The target is the cell division protein BolA. Its site combines a helical surface with the edge of a strand and nearby loops, and the binder is a helical miniprotein of 93 residues.

Target sequence: MSSPRVERIRIALQNAFSPQFLEVEDQSHLHAGHAGAATGRGHFHVRIVAQAFDGLSPIHRHRAVYAAVGDLMQTDIHALSMETRSPAEAASSAG

Starting binder sequence: NEKEKELEKLELANMDLFQDIVPLLIEQGDKKNWKIVMKEFMTPETPKEYVEALEKVKKIIEKHKAKEKYKEAKEKLIKEIEEFIEKFKKLAQ

Co-folded model of the target and the binder:
């Protein structure tokens, strides 16, 4: 069962990328006691496969994900880590 | 090729610095500066542009009136920003 924060992040990324694969993991329990925990903002890890990442360098992929979550950085997200792949990369890694 | 790989590593490490700075500003209620800082991490493409962006971020952090409990974190961040500036300067040569 995903939390409301996880669902908001998932919706934002789904809307921005229409990904072939999307996993949003709430890792806030690993970071309890950080200042973000007091405000209710959490730590999340994203695994995402989307065509939009094809041809983008790692930094541009990071920037695109941060742009997609937008104002959630103010309300829901204290820290965000990510694994970003194009469909071609995901197919090659699986081999 | 070697310089491109080093730039890529440094860019990604620089995003860890972004993740230390933006929450600090948000948690202290600085609604104006966190968006400005976020933009400075989202736009540079070349080592020289990273230097220029980080100099702006450093000035913002230096002027930020941190609450007492955050003053040590502020000073640590300024030193980290200076370290990244020097690393990008070396790549710009």
């Amino acid at each position: 069962m995903s939390s409301p924060r996880v669902e908001r992040i998932r919706i934002a990324l789904q809307n921005a990328f229409s990904p072939q694969f999307l996993e949003v993991e709430d890792q806030s329990h690993l970071h309890a006691g950080h200042a973000g925990a007091a405000t209710g903002r959490g730590h999340f890890h994203v695994r995402i496969v989307a065509q939009a990442f094809d041809g983008l360098s790692p930094i541009h992929r990071h920037r695109a994900v941060y742009a997609a979550v937008g104002d959630l950085m103010q309300t829901d997200i204290h820290a965000l880590s990510m694994e970003t792949r194009s469909p071609a990369e995901a197919a090659s890694s699986a081999g | 090729n070697e310089k491109e790989k080093e730039l890529e590593k440094l860019e990604l490490a620089n995003m860890d610095l972004f993740q230390d700075i933006v929450p600090l500003l948000i948690e202290q209620g600085d609604k104006k500066n966190w968006k400005i800082v976020m933009k400075e991490f989202m736009t540079p493409e070349t080592p020289k542009e990273y230097v220029e962006a980080l100099e702006k971020v450093k000035k913002i952090i230096e002027k930020h009136k941190a609450k007492e409990k955050y003053k040590e974190a502020k000073e640590k961040l300024i030193k980290e920003i200076e370290e990244f500036i020097e690393k990008f300067k070396k790549l710009a040569q």

At this site, the target offers Pro58, Ile59, Tyr66 and Met73 for nonpolar packing, alongside the charged Arg41, Arg63 and Asp71 and the polar His60, His62, Gln74 and His78. All structures and binding effects here are computed predictions, with no experimental measurement behind them. Each trial makes one or more swaps in the current lead, the best binder so far, beginning with the starting sequence.

## Trial 1

Binder Glu11 rests against target Ile59, Trp34 lies against target Gln74, and Ile26 grazes target Arg41, Met73 and Gln74. What do E11Q, I26V and W34Y do together?

Result: Predicted binding is essentially unchanged, and the swaps are not kept. Gln11 still meets target Ile59, while Val26 and Tyr34 both meet target Gln74, so the replacements seem to do similar packing work.

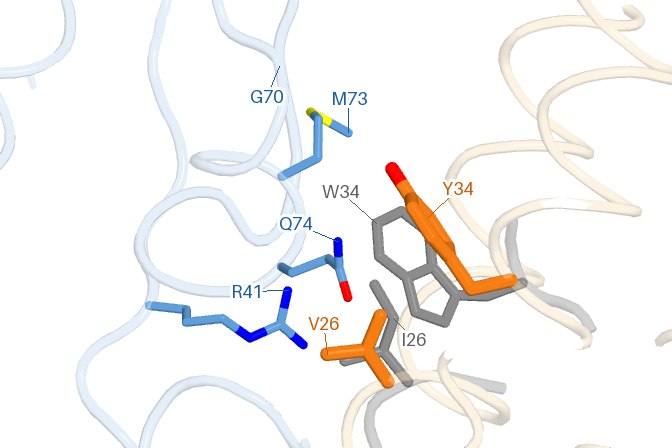
I26V and W34Y beside target Arg41, Gly70, Met73 and Gln74, with old side chains gray, new ones orange and target residues blue. In every panel, a dashed line is a polar contact in that particular model; the text goes by what most predictions agree on, which may be fewer bonds.

## Trial 2

Glu27, in the binder's first helix, forms a salt bridge with target Arg41. How does E27G fare?

Result: The swap is predicted to diminish binding and is dropped. Glycine makes no lasting contact with the target. Losing the charge pair is the likely cause, though glycine may also loosen the helix.

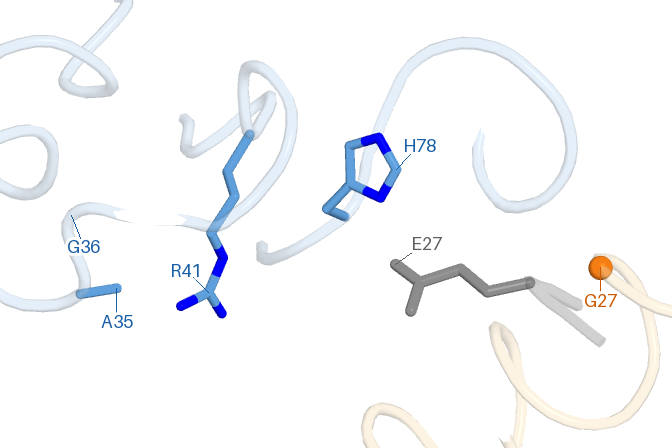
E27G with target Ala35, Gly36, Arg41 and His78.

## Trial 3

Tyr50, in the binder's third helix, hydrogen-bonds to target Arg63. Binder Glu11 touches target Ile59, and Lys31 brushes target Gln74. What follows from E11I, K31V and Y50F?

Result: This variant is predicted to bind worse, so the current lead stays. Ile11 and Val31 keep similar contacts, but Phe50, lacking a hydroxyl, only skims target Arg63. Target Ile59 also exchanges binder Met15 for Glu8 as a partner. The lost hydrogen bond is a plausible cause, though it is not tested alone.

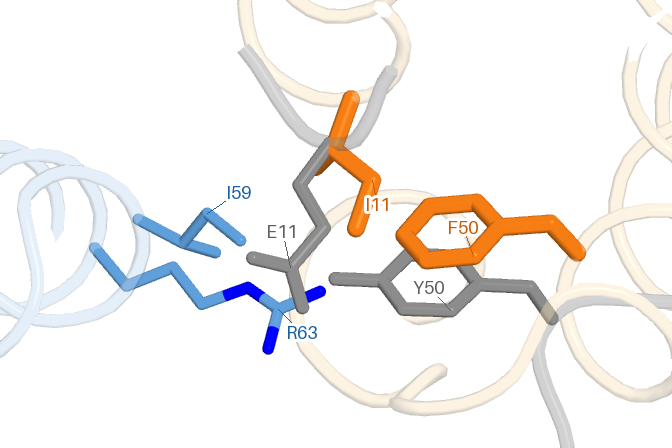
E11I and Y50F with target Ile59 and Arg63.

## Trial 4

Leu12, in the binder's first helix, nestles against target Pro58 and His62. What is the effect of L12A?

Result: Predicted binding is reduced, and leucine stays. Alanine suits a helix but makes no persistent target contact here, suggesting that the position needs a longer side chain to reach those rings.

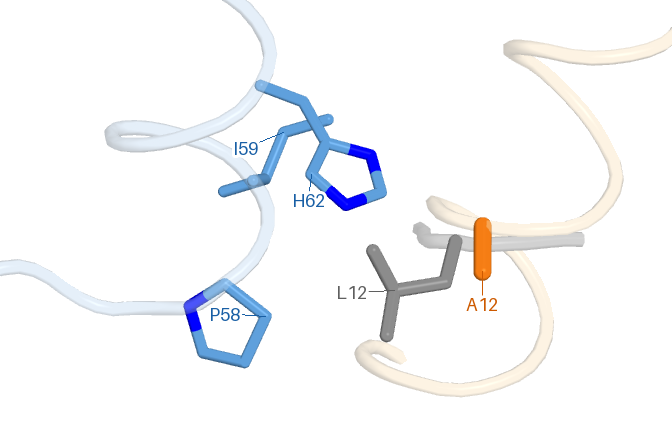
L12A with target Pro58, Ile59 and His62.

## Trial 5

Binder Gln19 hydrogen-bonds to target Tyr66 and the backbone of target Leu80. The backbones of binder Met42 and Pro44 hydrogen-bond to target Arg63, and Met42 also lies against target Arg63 and Tyr66. Binder Glu45 pairs with that arginine's charge and hydrogen-bonds to target His60. What happens with Q19V, M42Y, P44E and E45Y?

Result: The design is far less likely to bind, by the model, and is set aside. It has no reliable placement on the target, so new contacts cannot be read. Val19 cannot supply glutamine's side-chain hydrogen bonds and Tyr45 lacks the negative charge, but the blame cannot be divided among the swaps.

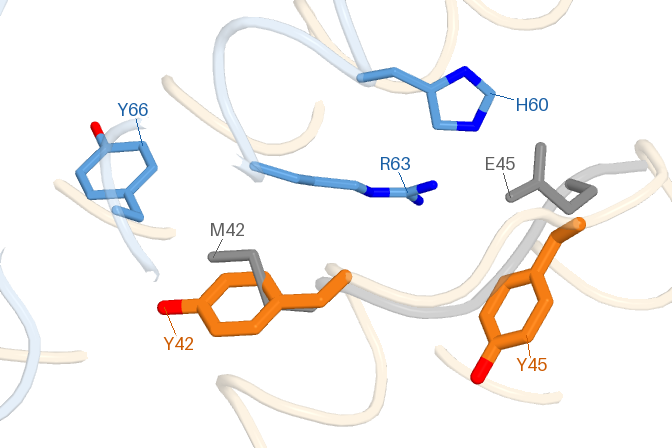
M42Y and E45Y, overlaid on the earlier design's pose, with target His60, Arg63 and Tyr66.

## Trial 6

Binder Leu12 touches target Pro58 and His62, and Lys35 forms a salt bridge with target Asp71. The binder's Phe41 backbone and Glu45 side chain engage target Arg63, with Glu45 also bonding to target His60. How do L12S, K35H, F41D and E45R fare?

Result: Predicted binding is sharply reduced, and none is kept. The model finds no trustworthy arrangement for the complex. Possible contributors include the shortened side chain at 12, weakened charge pairing at 35, and repulsion between binder Arg45 and target Arg63.

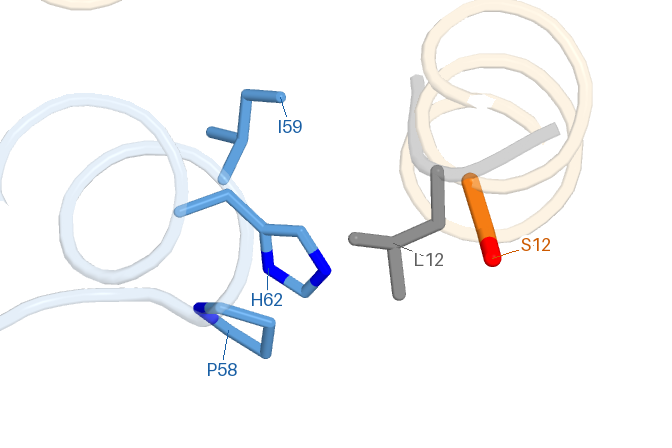
L12S, overlaid on the earlier design's pose, with target Pro58, Ile59 and His62.

## Trial 7

Binder Glu11 meets target Ile59, Glu27 pairs with target Arg41, and the Phe41 backbone bonds to target Arg63. What do E11L, E27L and F41Y do?

Result: Together they are predicted to diminish binding, leaving the current lead in place. Leu11 has no stable target contact, and Leu27 trades the salt bridge for packing against target Thr39. Tyr41 retains the backbone bond, and binder Trp34 gains contact with target Met73. As in trial 2, the missing charge at 27 is a reasonable suspect.

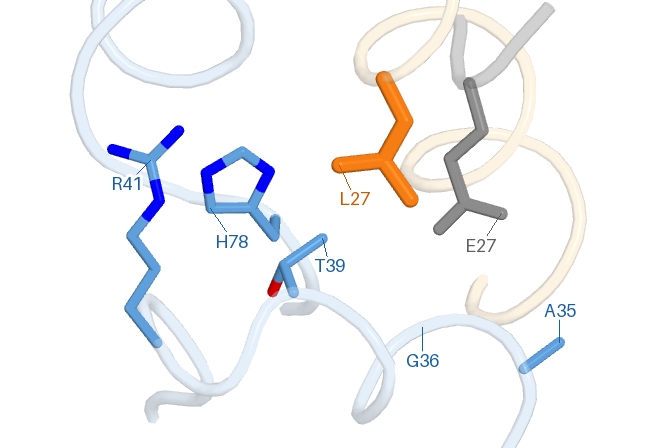
E27L with target Ala35, Gly36, Thr39, Arg41 and His78.

## Trial 8

Phe18, in the binder's first helix, sets its ring against target Tyr66 and Met73. What comes of F18N?

Result: Predicted binding is about the same, and the swap is not adopted. Asn18 only grazes those residues, while binder Trp34 picks up target Met73. That may compensate, or the ring may contribute less than its contacts suggest.

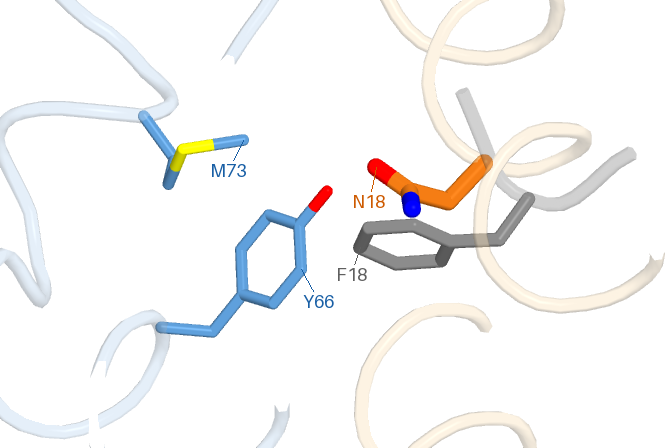
F18N with target Tyr66 and Met73.

## Trial 9

Binder Trp34 touches target Gln74, Met42 lies against target Arg63 and Tyr66, and the binder backbone at Met42 and Pro44 bonds to that arginine. How does the design respond to W34H, M42W and P44R?

Result: It is predicted to bind much worse and is discarded. No dependable binding pose emerges. A bulky ring at 42 and a positive charge replacing the rigid loop proline may disturb the fit around target Arg63, although His34 could also contribute.

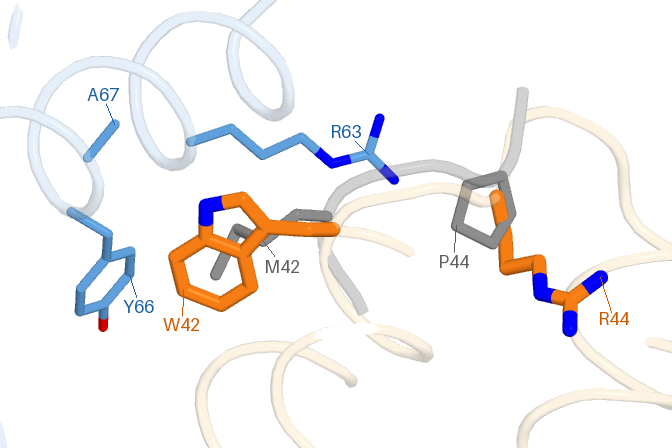
M42W and P44R with target Arg63, Tyr66 and Ala67.

## Trial 10

Binder Leu12 contacts target Pro58 and His62, Phe18 contacts target Tyr66 and Met73, and Pro23 contacts target His78. Binder Glu45 bonds to target His60 and Arg63. What is the outcome of L12E, F18M, P23A and E45L?

Result: By the model, this variant is less likely to bind, so it is dropped. Glu12 keeps only target Pro58, which binder Glu8 loses, and Met18 keeps only target Tyr66. Ala23 skims target Arg41 and His78, and Leu45 hardly reaches target Arg63. Binder Asp30, Trp34 and Met38 gain contacts with target Gln74, Met73 and Tyr66 respectively, apparently too little to offset the lost packing and polar bonds.

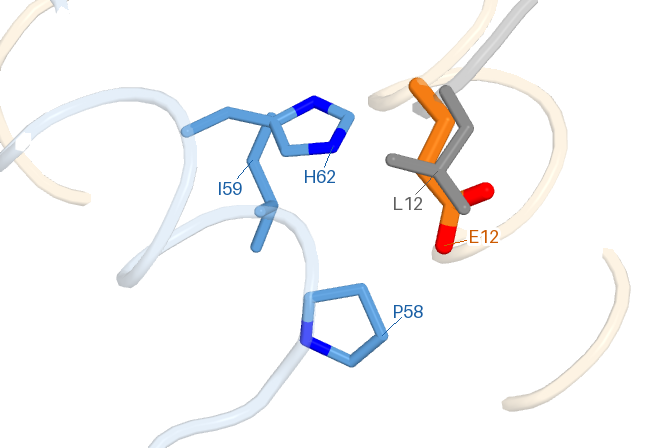
L12E with target Pro58, Ile59 and His62.

## Trial 11

Binder Glu27 forms its salt bridge with target Arg41. What does E27D, which shortens the side chain by one carbon, do?

Result: The swap is predicted to boost binding, and this design becomes the current lead. Asp27 keeps the salt bridge and also rests against target Thr39. Elsewhere, binder Trp34 gains packing with target Met73 and a hydrogen bond to target Gln74, while binder Met38 reaches target Tyr66. The shorter acid may let the second helix settle closer while preserving the charge pair.

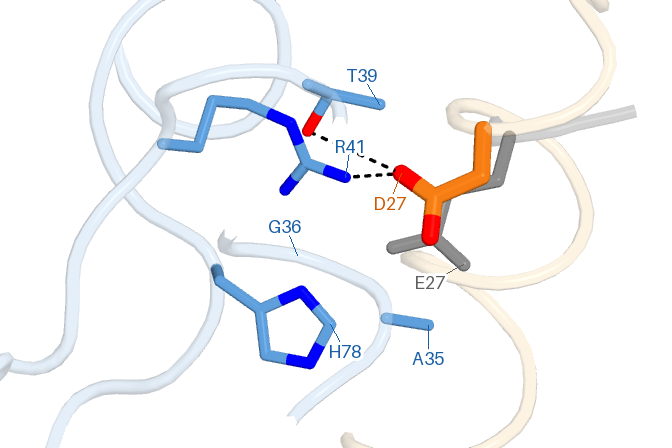
E27D with target Ala35, Gly36, Thr39, Arg41 and His78.

## Trial 12

In the current lead, Ile26 of the first helix sits against target Arg41 and Gln74. How does I26V fare alone?

Result: Predicted binding is reduced, so isoleucine stays. Val26 touches only target Gln74. Binder Trp34 loses its hydrogen bond to that residue, Phe18 loses target Met73, and Met38 loses target Tyr66. In this setting, removing a methyl group seems to loosen the surrounding fit.

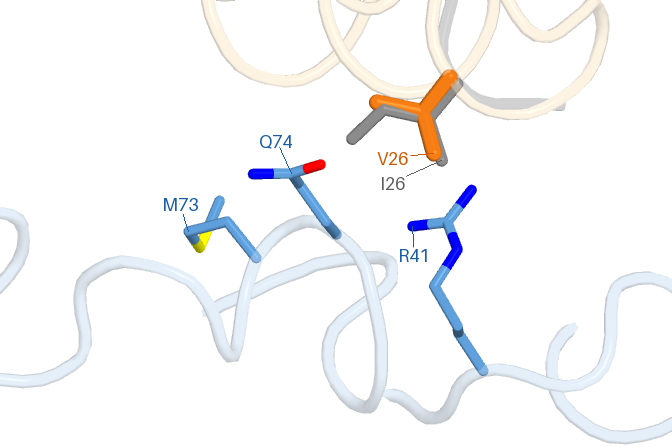
I26V with target Arg41, Met73 and Gln74.

## Trial 13

Binder Pro23 lies against target His78, Ile26 against target Arg41 and Gln74, and Met38, in the second helix, against target Tyr66. What happens with P23N, I26V and M38F?

Result: The combination is predicted to bind better and becomes the current lead. Asn23 keeps the packing and adds hydrogen bonds to target Arg41 and the backbone of target His78. Val26 reaches both of isoleucine's partners, Phe38 spans target Tyr66 and Met73, and binder Trp34 gains target Asp71. Since I26V alone is unfavorable, the gain probably involves the amide at 23, the ring at 38, or both.

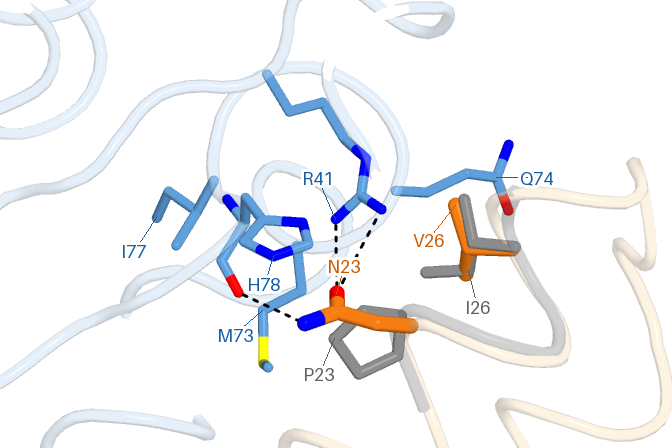
I26V and P23N with target Arg41, Met73, Gln74, Ile77 and His78.

## Trial 14

Trp34, in the binder's second helix, touches target Asp71, Met73 and Gln74, hydrogen-bonding to the last. Binder Asn1, Ala13 and Asn14 have no lasting target contact. What do N1S, A13K, N14S and W34F do?

Result: Predicted binding is improved, and all four enter the current lead. Phe34 lies against target Met73 and Gln74 without the hydrogen bond, and the other three stay off the interface. The contacts do not explain the gain, and no single swap can be credited.

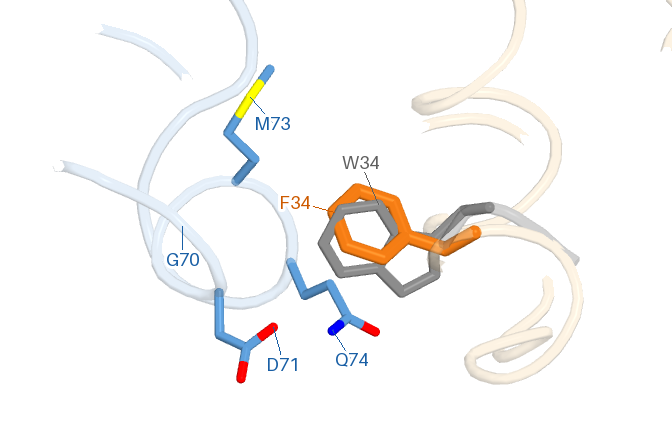
W34F with target Gly70, Asp71, Met73 and Gln74.

## Trial 15

Binder Glu8 touches target Pro58, while binder Asp20, Ile21 and Leu77 make no consistent target contact. What follows from E8A, D20S, I21S and L77V?

Result: Predicted binding is roughly unchanged, and the current lead stands. None of the new residues holds a contact with the target, which suggests that the packing by Glu8 is dispensable.

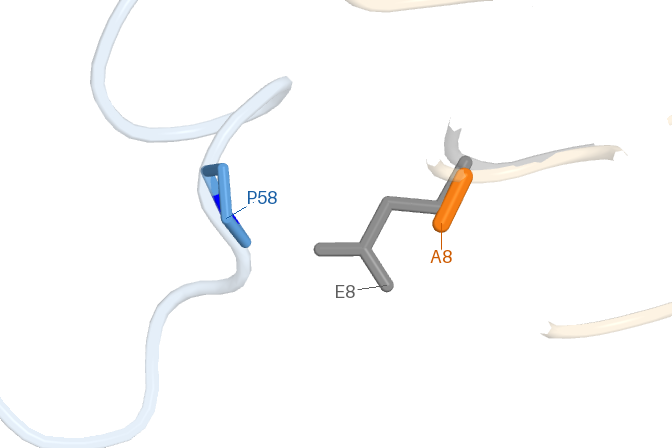
E8A with target Pro58.

## Trial 16

Met42, in the binder's second helix, fits against target Arg63 and Tyr66, and its backbone hydrogen-bonds to the arginine. What is the effect of M42W alone?

Result: The variant is predicted to bind worse, and methionine stays. Trp42 keeps its interactions with target Arg63 but meets target Ala67 in place of Tyr66. Binder Leu12 loses target Ile59, and Phe18 loses target Met73. The large, rigid ring probably shifts an interface that flexible methionine fits.

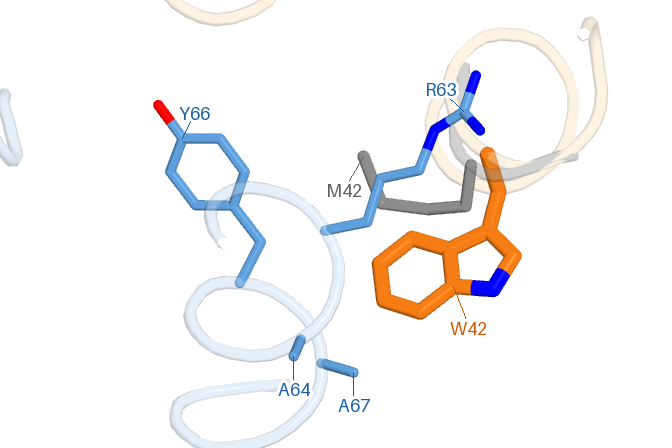
M42W with target Arg63, Ala64, Tyr66 and Ala67.

## The final design and what the target wants

The best design comes from trial 14 and is predicted to bind far better than the start. It carries N1S, A13K, N14S, P23N, I26V, E27D, W34F and M38F.

Final binder sequence: SEKEKELEKLELKSMDLFQDIVNLLVDQGDKKNFKIVFKEFMTPETPKEYVEALEKVKKIIEKHKAKEKYKEAKEKLIKEIEEFIEKFKKLAQ

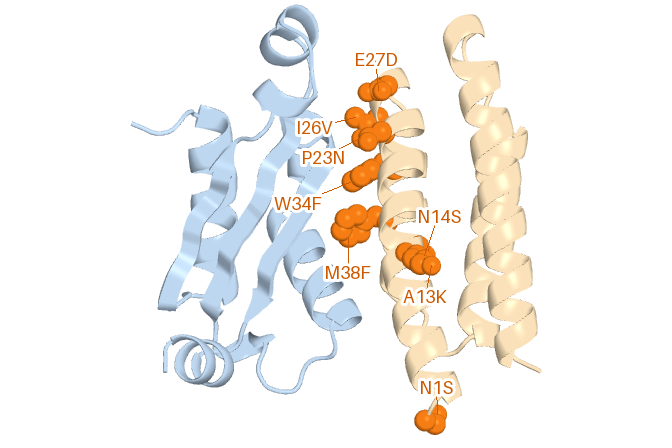
The whole final complex, with the target pale blue, the binder pale orange and side chains that differ from the start as orange spheres.

The predictions favor nonpolar packing supported by well-placed polar groups. Binder Leu12 covers target Pro58, Ile59 and His62, while binder Met15, Phe18, Phe38 and Met42 gather around target Tyr66. Single swaps support leucine over alanine at 12 and methionine over tryptophan at 42. Phenylalanine at 34, beside target Met73 and Gln74, and at 38 is supported only in combination, and valine at 26 depends on its neighbors. Positions 8 and 18 appear more tolerant.

For polar contacts, the predictions favor an acid at binder position 27 facing target Arg41, with aspartate preferred over glutamate. In the best design, the amides of binder Gln19 and Asn23 bond to the target backbone, and binder Lys35 pairs with target Asp71. Target Arg63 is held by the binder backbone at 41, 42 and 44, the acid of Glu45 and the hydroxyl of Tyr50.

The model disfavors removing the charge at 27, trimming Leu12 to alanine or placing tryptophan at 42. The loop around target Arg63 also calls for caution, since all three of the largest predicted losses alter it, though always alongside other swaps.